User: An arginine on one of the target's loops sits among acidic and hydrophobic side chains from the binder. The target is an OmpR/PhoB-type domain-containing protein from Ktedonobacteria, and the binder is a 70-residue helical minibinder.

Target: MNHIVSDRLCCGPHIVGYQIYHNDAFRYLQINGRLVKLSPTEYKLCIRLLRHFEWLQQFALYQREHPYSEAPNVYVSFEELRHGANLAERSHVTKHLSNANSKLRVHGISIICVNEYGYTLDFQRVSPIRTSA

Starting binder: SELEIEIEVLLLKISHSAKIYKKSPKYSKLFSDIYEELIKLRDSPEPSEEGFDEILDKYRRTLREAIADQ

The predicted pose of the binder on its target:
């Protein structure tokens, strides 16, 4: 069974329709009971995006009570992602996140890029799992 | 509630997109209008999931168009 994995699972952000766990020891995500195998680099990048999204949720709740707060950056910059994953080139960030996006889309999660601003996660509320063969 | 959290996160995203595209009168206006729609939903007596989904889809389409036009 997966008892080794469950002993080291960390909860991801709270998102309607998603149970997201991650395991730093084995570097994969569990999304709605399904394991998503990522490369070590893909995992580092995706975890950074997940943590940023969790922070956005906390900030959104905080901002309701503090309306004059300066809006945060929704996107994690190319340079922050490059440095965080110890990558030599920005194009490496793009390549790894493109590969990760292909693996995540089947679970209703997309990695969105806005040129010059970076990347953020986007979650389908009605999780249309891949329906075409 | 969970819908309330989703509304607040989407408000952040729309506001940030309006800032990103502030030099485009077209997209700045579109994002601002979507923001106002979402505020009206949030402040309504019973915010509906269907109403939220419609606004979210509008935001996603607008963002996709804005990215493609750069």
């Amino acid at each position: 069974m997966n008892h080794i994995v469950s002993d080291r699972l960390c909860c991801g952000p709270h998102i309607v329709g998603y149970q997201i766990y991650h395991n730093d020891a084995f570097r994969y995500l569990q999304i709605n009971g399904r394991l998503v195998k990522l490369s070590p680099t893909e995992y580092k990048l995706c975890i950074r995006l997940l943590r940023h999204f969790e922070w956005l949720q906390q900030f959104a709740l905080y901002q309701r009570e503090h309306p004059y707060s300066e809006a945060p950056n929704v996107y994690v910059s190319f340079e922050e992602l490059r440095h965080g994953a110890n990558l030599a080139e920005r194009s490496h960030v793009t390549k790894h996140l493109s590969n990760a996006n292909s693996k995540l889309r089947v679970h209703g999660i997309s990695i969105i890029c806005v040129n010059e601003y970076g990347y953020t996660l986007d979650f389908q509320r009605v999780s249309p799992i891949r329906t075409s063969a | 509630s969970e819908l309330e959290i989703e509304i607040e996160v989407l408000l952040l995203k729309i506001s940030h997109s309006a800032k990103i595209y502030k030099k485009s009168p077209k997209y700045s206006k579109l994002f601002s209008d979507i923001y106002e729609e979402l505020i009206k939903l949030r402040d309504s007596p019973e915010p509906s999931e269907e109403g939220f989904d419609e606004i979210l889809d509008k935001y996603r389409r607008t963002l996709r168009e804005a990215i493609a036009d750069q």

How do they fit together?

Advisor: That arginine, target Arg125, meets mainly the binder's third helix, while the first helix runs past target Phe53, Ala60 and the loop around Val74. All structures and binding effects here are computed, not measured, and may be mistaken. Each mutant builds on the best design so far, the incumbent, and is compared with it.

User: Is p.Val9Ile with p.Arg60Lys and p.Leu63Gln an upgrade?

Advisor: No, a large predicted downgrade. Binder Ile9 still touches target Phe53 and Gln57, and Gln63 gains a hydrogen bond to target Tyr75. Lys60 keeps the salt bridge to target Asp122 but loses arginine's hold on the Phe123 backbone. That may matter, though no edit is isolated.

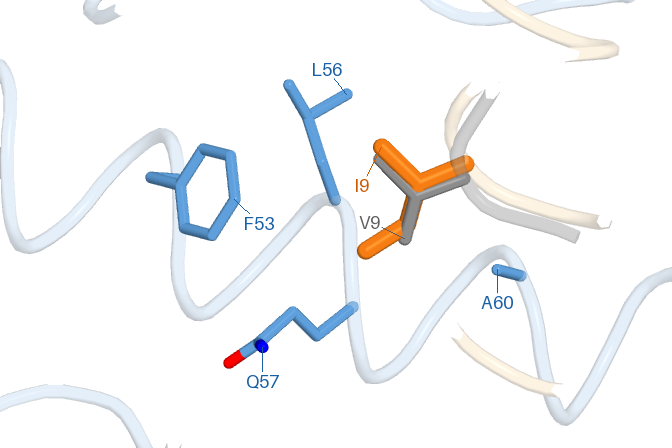
The p.Val9Ile edit near target Phe53 and Gln57, with the old side chain gray, the new one orange and target residues blue. Here and below, any dashes link polar atoms that lie close in one sampled model; the description keeps to bonds found in a majority of the models.

User: Is a mutant with p.Glu2Tyr, p.Ile5Trp, p.Ile20His and p.Asp53Gln predicted to bind weaker or stronger?

Advisor: Much weaker, most likely, and no reliable complex emerges. The original residues contact target Val16, Leu61, Tyr75, Tyr117 and Arg125, so the disturbance spans the site.

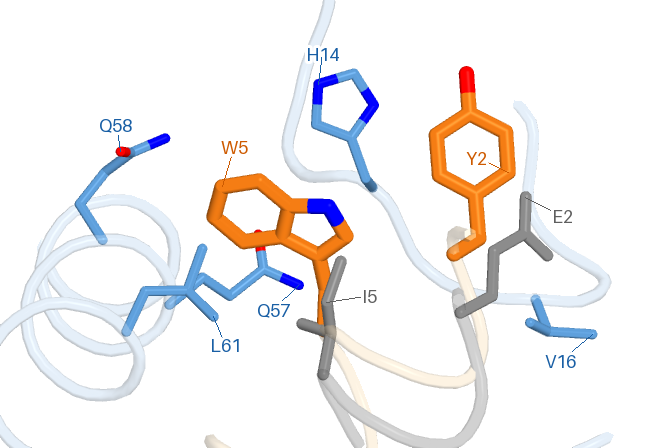
The p.Ile5Trp and p.Glu2Tyr edits near target Val16, Gln57 and Leu61.

User: What is the expected binding outcome of p.Leu63Ile?

Advisor: Probably greatly diminished binding. In the third helix, binder Leu63 grazes target Tyr75, Ile112 and Val114, while isoleucine reaches only Tyr75. Such light contacts hardly explain the loss; leucine's shape may also support the binder's own helix packing.

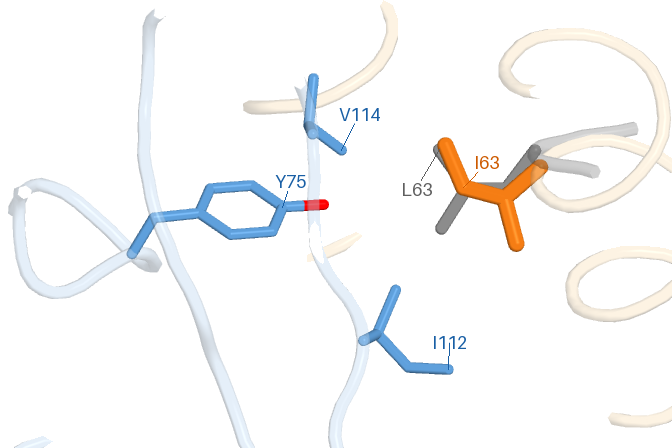
The p.Leu63Ile edit beside target Tyr75, Ile112 and Val114.

User: Could you say whether the binder is expected to attach better after p.Tyr21Trp?

Advisor: No, it is predicted to attach about as before. The larger ring in the first helix turns a glancing contact with target Val114 into firmer packing, without evident benefit.

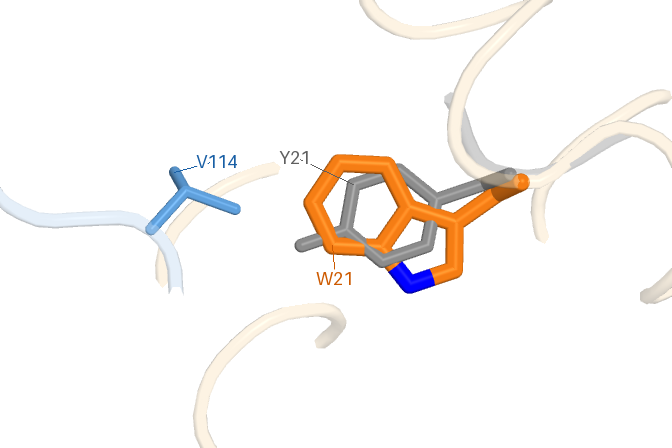
The p.Tyr21Trp edit beside target Val114.

User: After p.Lys13His, does predicted binding go down?

Advisor: Yes, predicted binding goes down. Binder His13 keeps lysine's contact with target Val74 and adds Thr120, but Val9, a helical turn away, loses target Phe53. The ring may shift how the helix sits in this design.

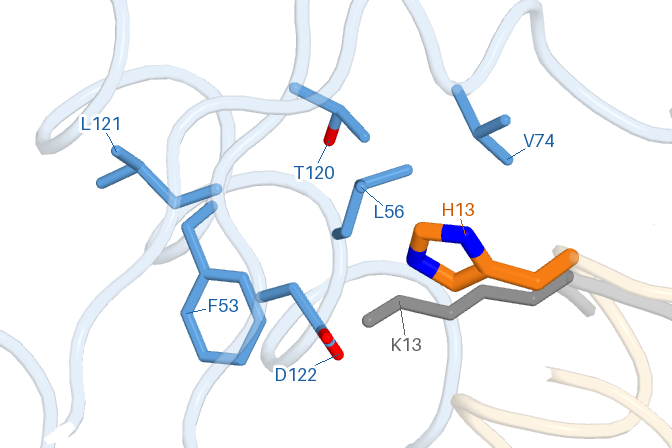
The p.Lys13His edit near target Phe53, Val74 and Thr120.

User: Is a mutant with p.Glu6Arg, p.Val9Leu, p.Leu12Ile and p.Ile20Arg expected to bind less well?

Advisor: Yes, far less well in the prediction, with no dependable binding arrangement. Binder Glu6 pairs with target Arg125, so arginine there could repel it. The other edits alter hydrophobic contacts along the first helix and may share the blame.

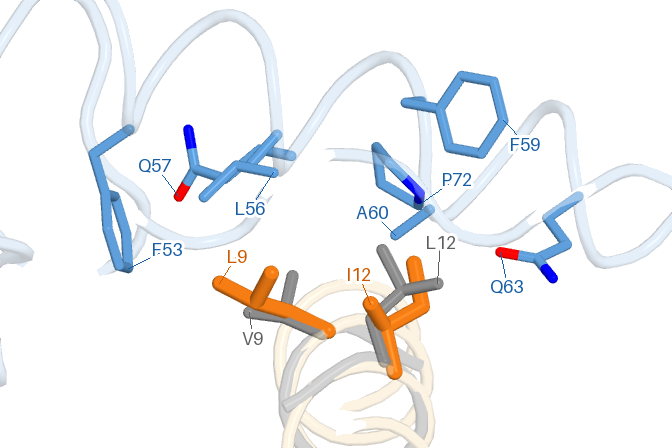
The p.Leu12Ile and p.Val9Leu edits near target Phe53, Phe59 and Ala60.

User: Is p.Ile5Thr with p.Glu8Gly and p.Glu49Asp an upgrade?

Advisor: Yes, a predicted upgrade, and the new incumbent. Binder Thr5 only brushes target Leu61, and Gly8 gives up a salt bridge to target Arg64. Asp49 keeps the bridge to target Arg125 and adds contact with Pro128, while binder His16 gains a hydrogen bond to the target's Val74 backbone. Smaller side chains may let the first helix settle, but the edits cannot be credited separately.

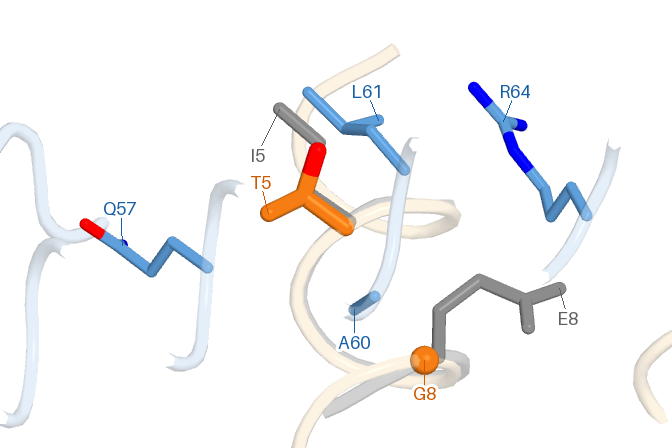
The p.Ile5Thr and p.Glu8Gly edits near target Ala60, Leu61 and Arg64.

User: Would the p.His16Gln mutant be expected to bind weaker than that incumbent, or stronger?

Advisor: Stronger, most likely, so it carries forward. Binder Gln16 keeps histidine's packing against target Asn73, Val74 and Tyr75 and its backbone hydrogen bond, and adds a bond to Asn73. A flexible polar side chain seems to suit this loop better than a ring.

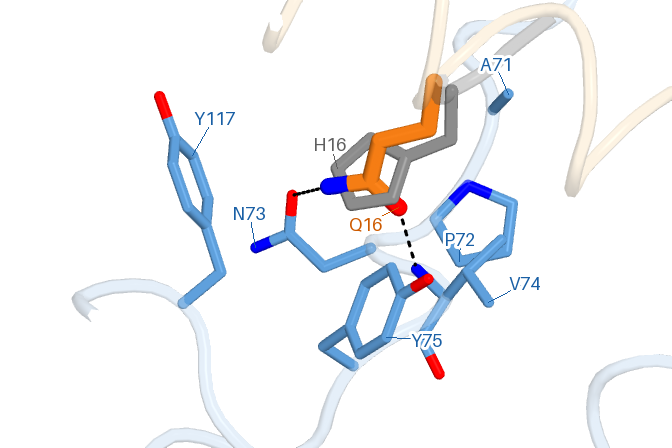
The p.His16Gln edit against target Asn73, Val74 and Tyr75.

User: What is the expected outcome of p.Leu12Met, p.Ile20Val and p.Leu63Trp together?

Advisor: Probably sharply diminished binding. Binder Met12 reaches beyond target Phe59 to Leu56, Ala60, Ala71 and Pro72, and Trp63 presses on target Ile112 and Val114. The shorter Val20, however, keeps target Tyr117 while losing Tyr75 and Val114. That gap or tryptophan's bulk may outweigh the added packing.

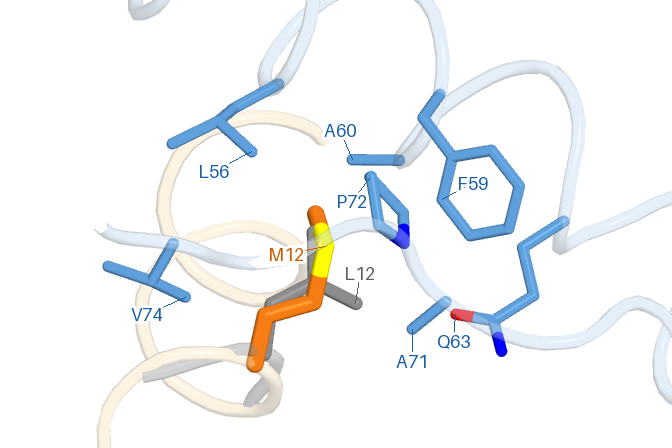
The p.Leu12Met edit among target Leu56, Phe59, Ala60 and Pro72.

User: Is the binder predicted to attach better after p.Val9Asn?

Advisor: No, it is expected to attach far less well. Binder Asn9 keeps target Gln57 but loses Phe53, and binder Lys13 loses a hydrogen bond to the target's Leu121 backbone. A polar amide is probably a poor substitute for valine against an aromatic ring.

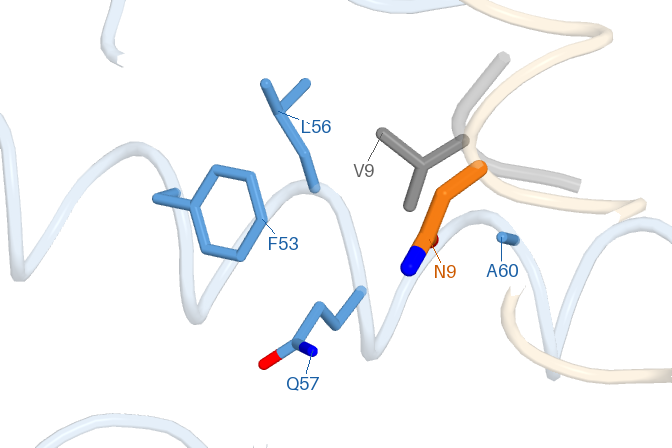
The p.Val9Asn edit near target Phe53 and Gln57.

User: After p.Glu6Gln, p.Lys13His, p.Ser17Asn and p.Asp69Glu, does computed binding go down?

Advisor: No, predicted binding goes up, and this mutant becomes the incumbent. Binder Gln6 trades the salt bridge with target Arg125 for a hydrogen bond. His13 gives up lysine's links to target Leu121 and Asp122, but nestles against Phe53, Val74 and Thr120, hydrogen bonding to the last. Asn17 bonds to target Tyr75, which serine only skims, and Glu69 has no lasting contact. Since p.Lys13His alone is unfavorable in the starting design, its value may depend on its neighbors.

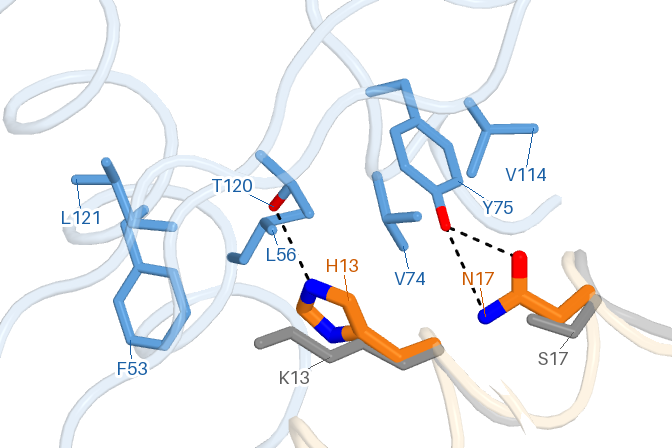
The p.Lys13His and p.Ser17Asn edits near target Phe53, Val74, Tyr75 and Thr120.

User: Is a mutant with p.Thr5Ile, p.Tyr21Trp and p.Asp57Ala expected to bind less well?

Advisor: No, about as well by prediction, so the incumbent stays. Binder Ile5 regains target Leu61 and Trp21 leans on target Val114, while binder Leu12 loses target Ala60. Binder position 57 makes no steady contact either way.

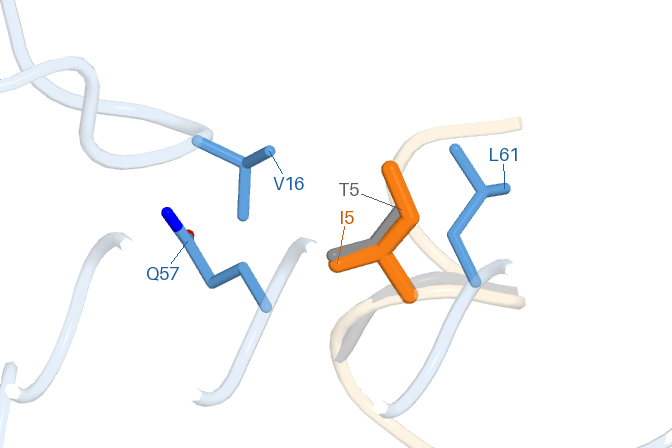
The p.Thr5Ile edit near target Val16, Gln57 and Leu61.

User: Is p.Glu4Gln with p.Gln16Glu and p.Glu50Val an upgrade?

Advisor: No, more of a predicted sidegrade. Binder Gln4 hydrogen bonds to target Arg64 in place of a salt bridge, and Val50 stays off the interface. Glu16 loses the bond to target Asn73 but keeps its packing and the Val74 backbone bond, suggesting that shape matters more here than the Asn73 bond.

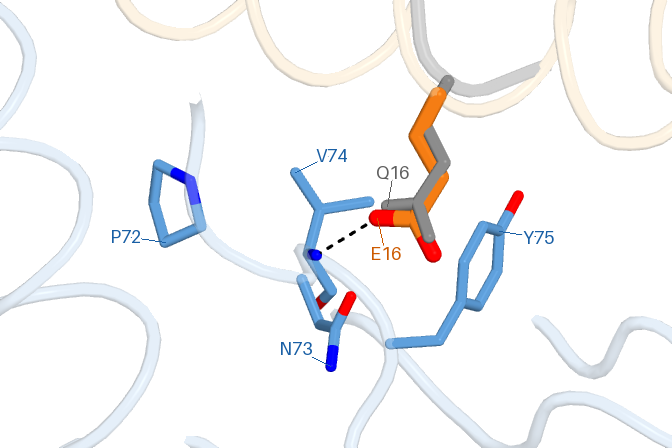
The p.Gln16Glu edit against target Asn73, Val74 and Tyr75.

User: Is a mutant with p.Leu12Ile, p.Glu50Arg and p.Gln70Val predicted to bind weaker or stronger?

Advisor: Probably neither; roughly equal. Binder Ile12 keeps target Phe59 and Ala60 and adds Ala71 and Val74, while binder Gln16 swaps its bond to target Asn73 for one to the Pro72 backbone. Neither Arg50 nor Val70 holds the target steadily.

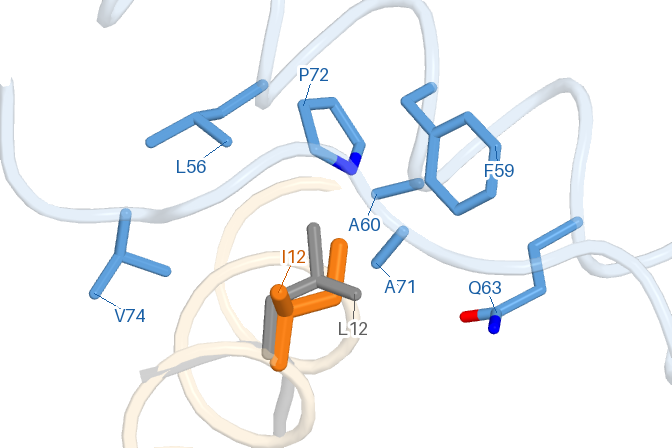
The p.Leu12Ile edit among target Phe59, Ala60, Ala71 and Val74.

User: What is the expected outcome of p.Lys29Arg, p.Ser32Thr and p.Phe52Tyr?

Advisor: Probably diminished binding. Binder positions 29 and 32, in the second helix, lie off the interface. Tyr52 rests against target Arg125 as phenylalanine does, but binder Leu56 loses that contact. The added hydroxyl may disturb the fit, though the other edits could contribute.

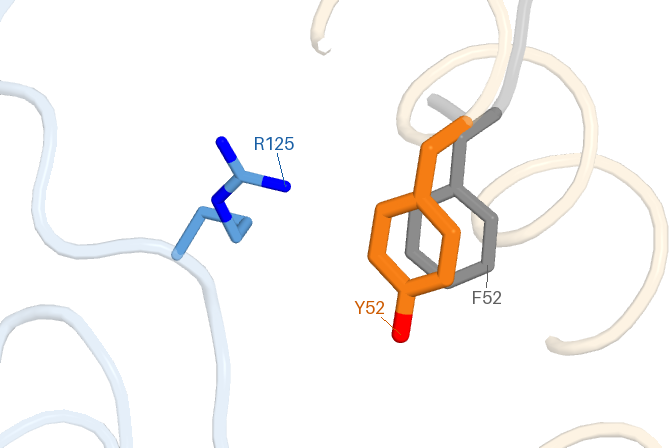
The p.Phe52Tyr edit beside target Arg125.

User: Is the binder expected to attach better after p.Glu2Pro, p.Gly8Arg, p.Val9Ala and p.Leu56Ile?

Advisor: No, it is predicted to attach much less well, with no trustworthy placement. Binder Ala9 offers less to target Phe53, and Arg8 could crowd target Ala60 or repel Arg64. The other edits change contacts with target Val16 and Arg125, so the cause is uncertain.

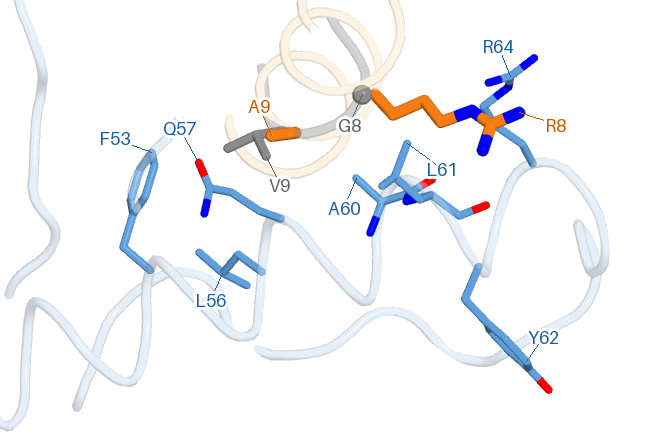
The p.Val9Ala and p.Gly8Arg edits, overlaid on the incumbent's pose near target Phe53, Ala60 and Arg64.

User: After p.Glu2Arg, p.Glu4Trp and p.Ile20Gln, does modelled binding go down?

Advisor: Yes, predicted binding drops steeply. Binder Arg2 still touches target Val16, but Trp4 replaces the salt bridge to target Arg64 with packing alone. Gln20 loses target Tyr75, and binder Gln16 loses its bonds to target Asn73 and Val74. The grip on that loop appears to loosen.

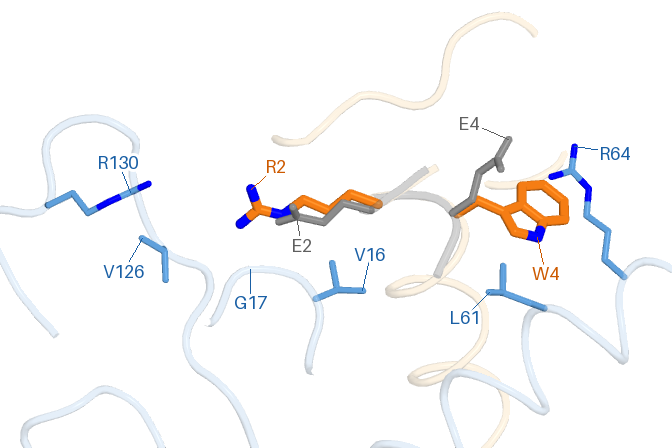
The p.Glu2Arg and p.Glu4Trp edits near target Val16 and Arg64.

User: Is a mutant with p.Glu2Leu, p.Ile20Lys and p.Arg60Gln expected to bind less well?

Advisor: Yes, far less well in the prediction, which settles on no convincing complex. Binder Leu2 changes the contact with target Val16, and Lys20 brings charge where isoleucine meets target Tyr75 and Tyr117. Gln60 cannot reproduce arginine's salt bridge to target Asp122, and its bonds to Phe123 and Gln124 are at risk too.

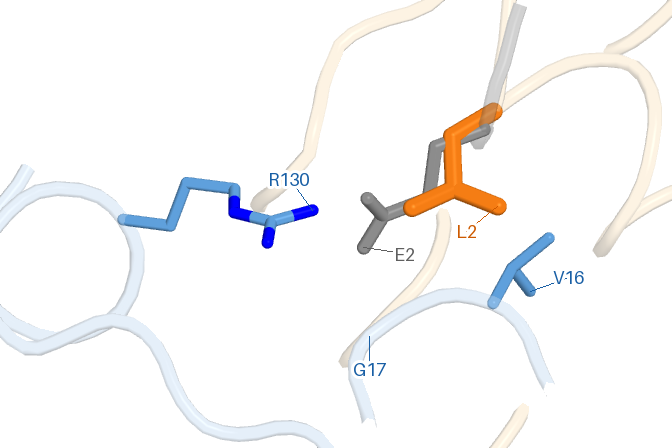
The p.Glu2Leu edit, overlaid on the incumbent's pose near target Val16 and Gly17.

User: Which design is best overall?

Advisor: The one carrying p.Ile5Thr, p.Glu6Gln, p.Glu8Gly, p.Lys13His, p.His16Gln, p.Ser17Asn, p.Glu49Asp and p.Asp69Glu. It is predicted to bind far better than the start, with a confidently modelled interface.

Final binder: SELETQIGVLLLHISQNAKIYKKSPKYSKLFSDIYEELIKLRDSPEPSDEGFDEILDKYRRTLREAIAEQ

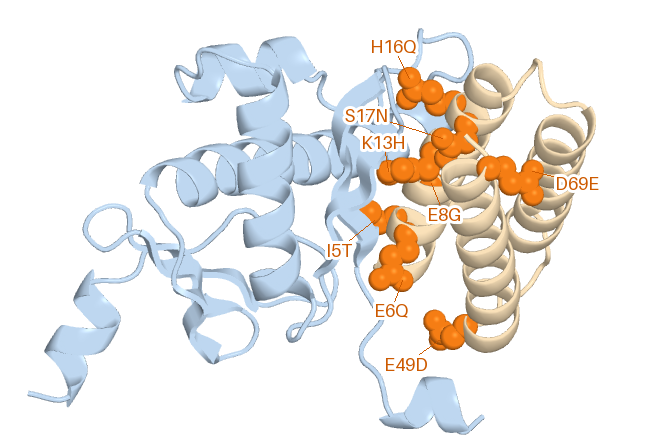
The final complex, with the target pale blue, the binder pale orange and side chains that differ from the start as orange spheres.

User: What does this target want from a binder?

Advisor: Along the binder's first helix, the predictions favor valine at 9 against target Phe53, leucine or isoleucine at 12 against Phe59 and Ala60, and isoleucine at 20 against Tyr75 and Tyr117. The target's Asn73 to Tyr75 loop suits glutamine, or perhaps glutamate, at binder 16. His13 and Asn17 help as part of a combination.

On the third helix, they favor binder Asp49, Phe52, Asp53 and Leu56 around target Arg125, arginine at 60 facing target Asp122 and the Phe123 backbone, and leucine at 63.

They argue against asparagine at binder 9 and isoleucine at 63, each costly alone. Replacing binder Glu2, Ile20 or Arg60 also looks risky, though those edits never appear singly. Extra packing by itself, as with binder Trp21, brings no predicted gain.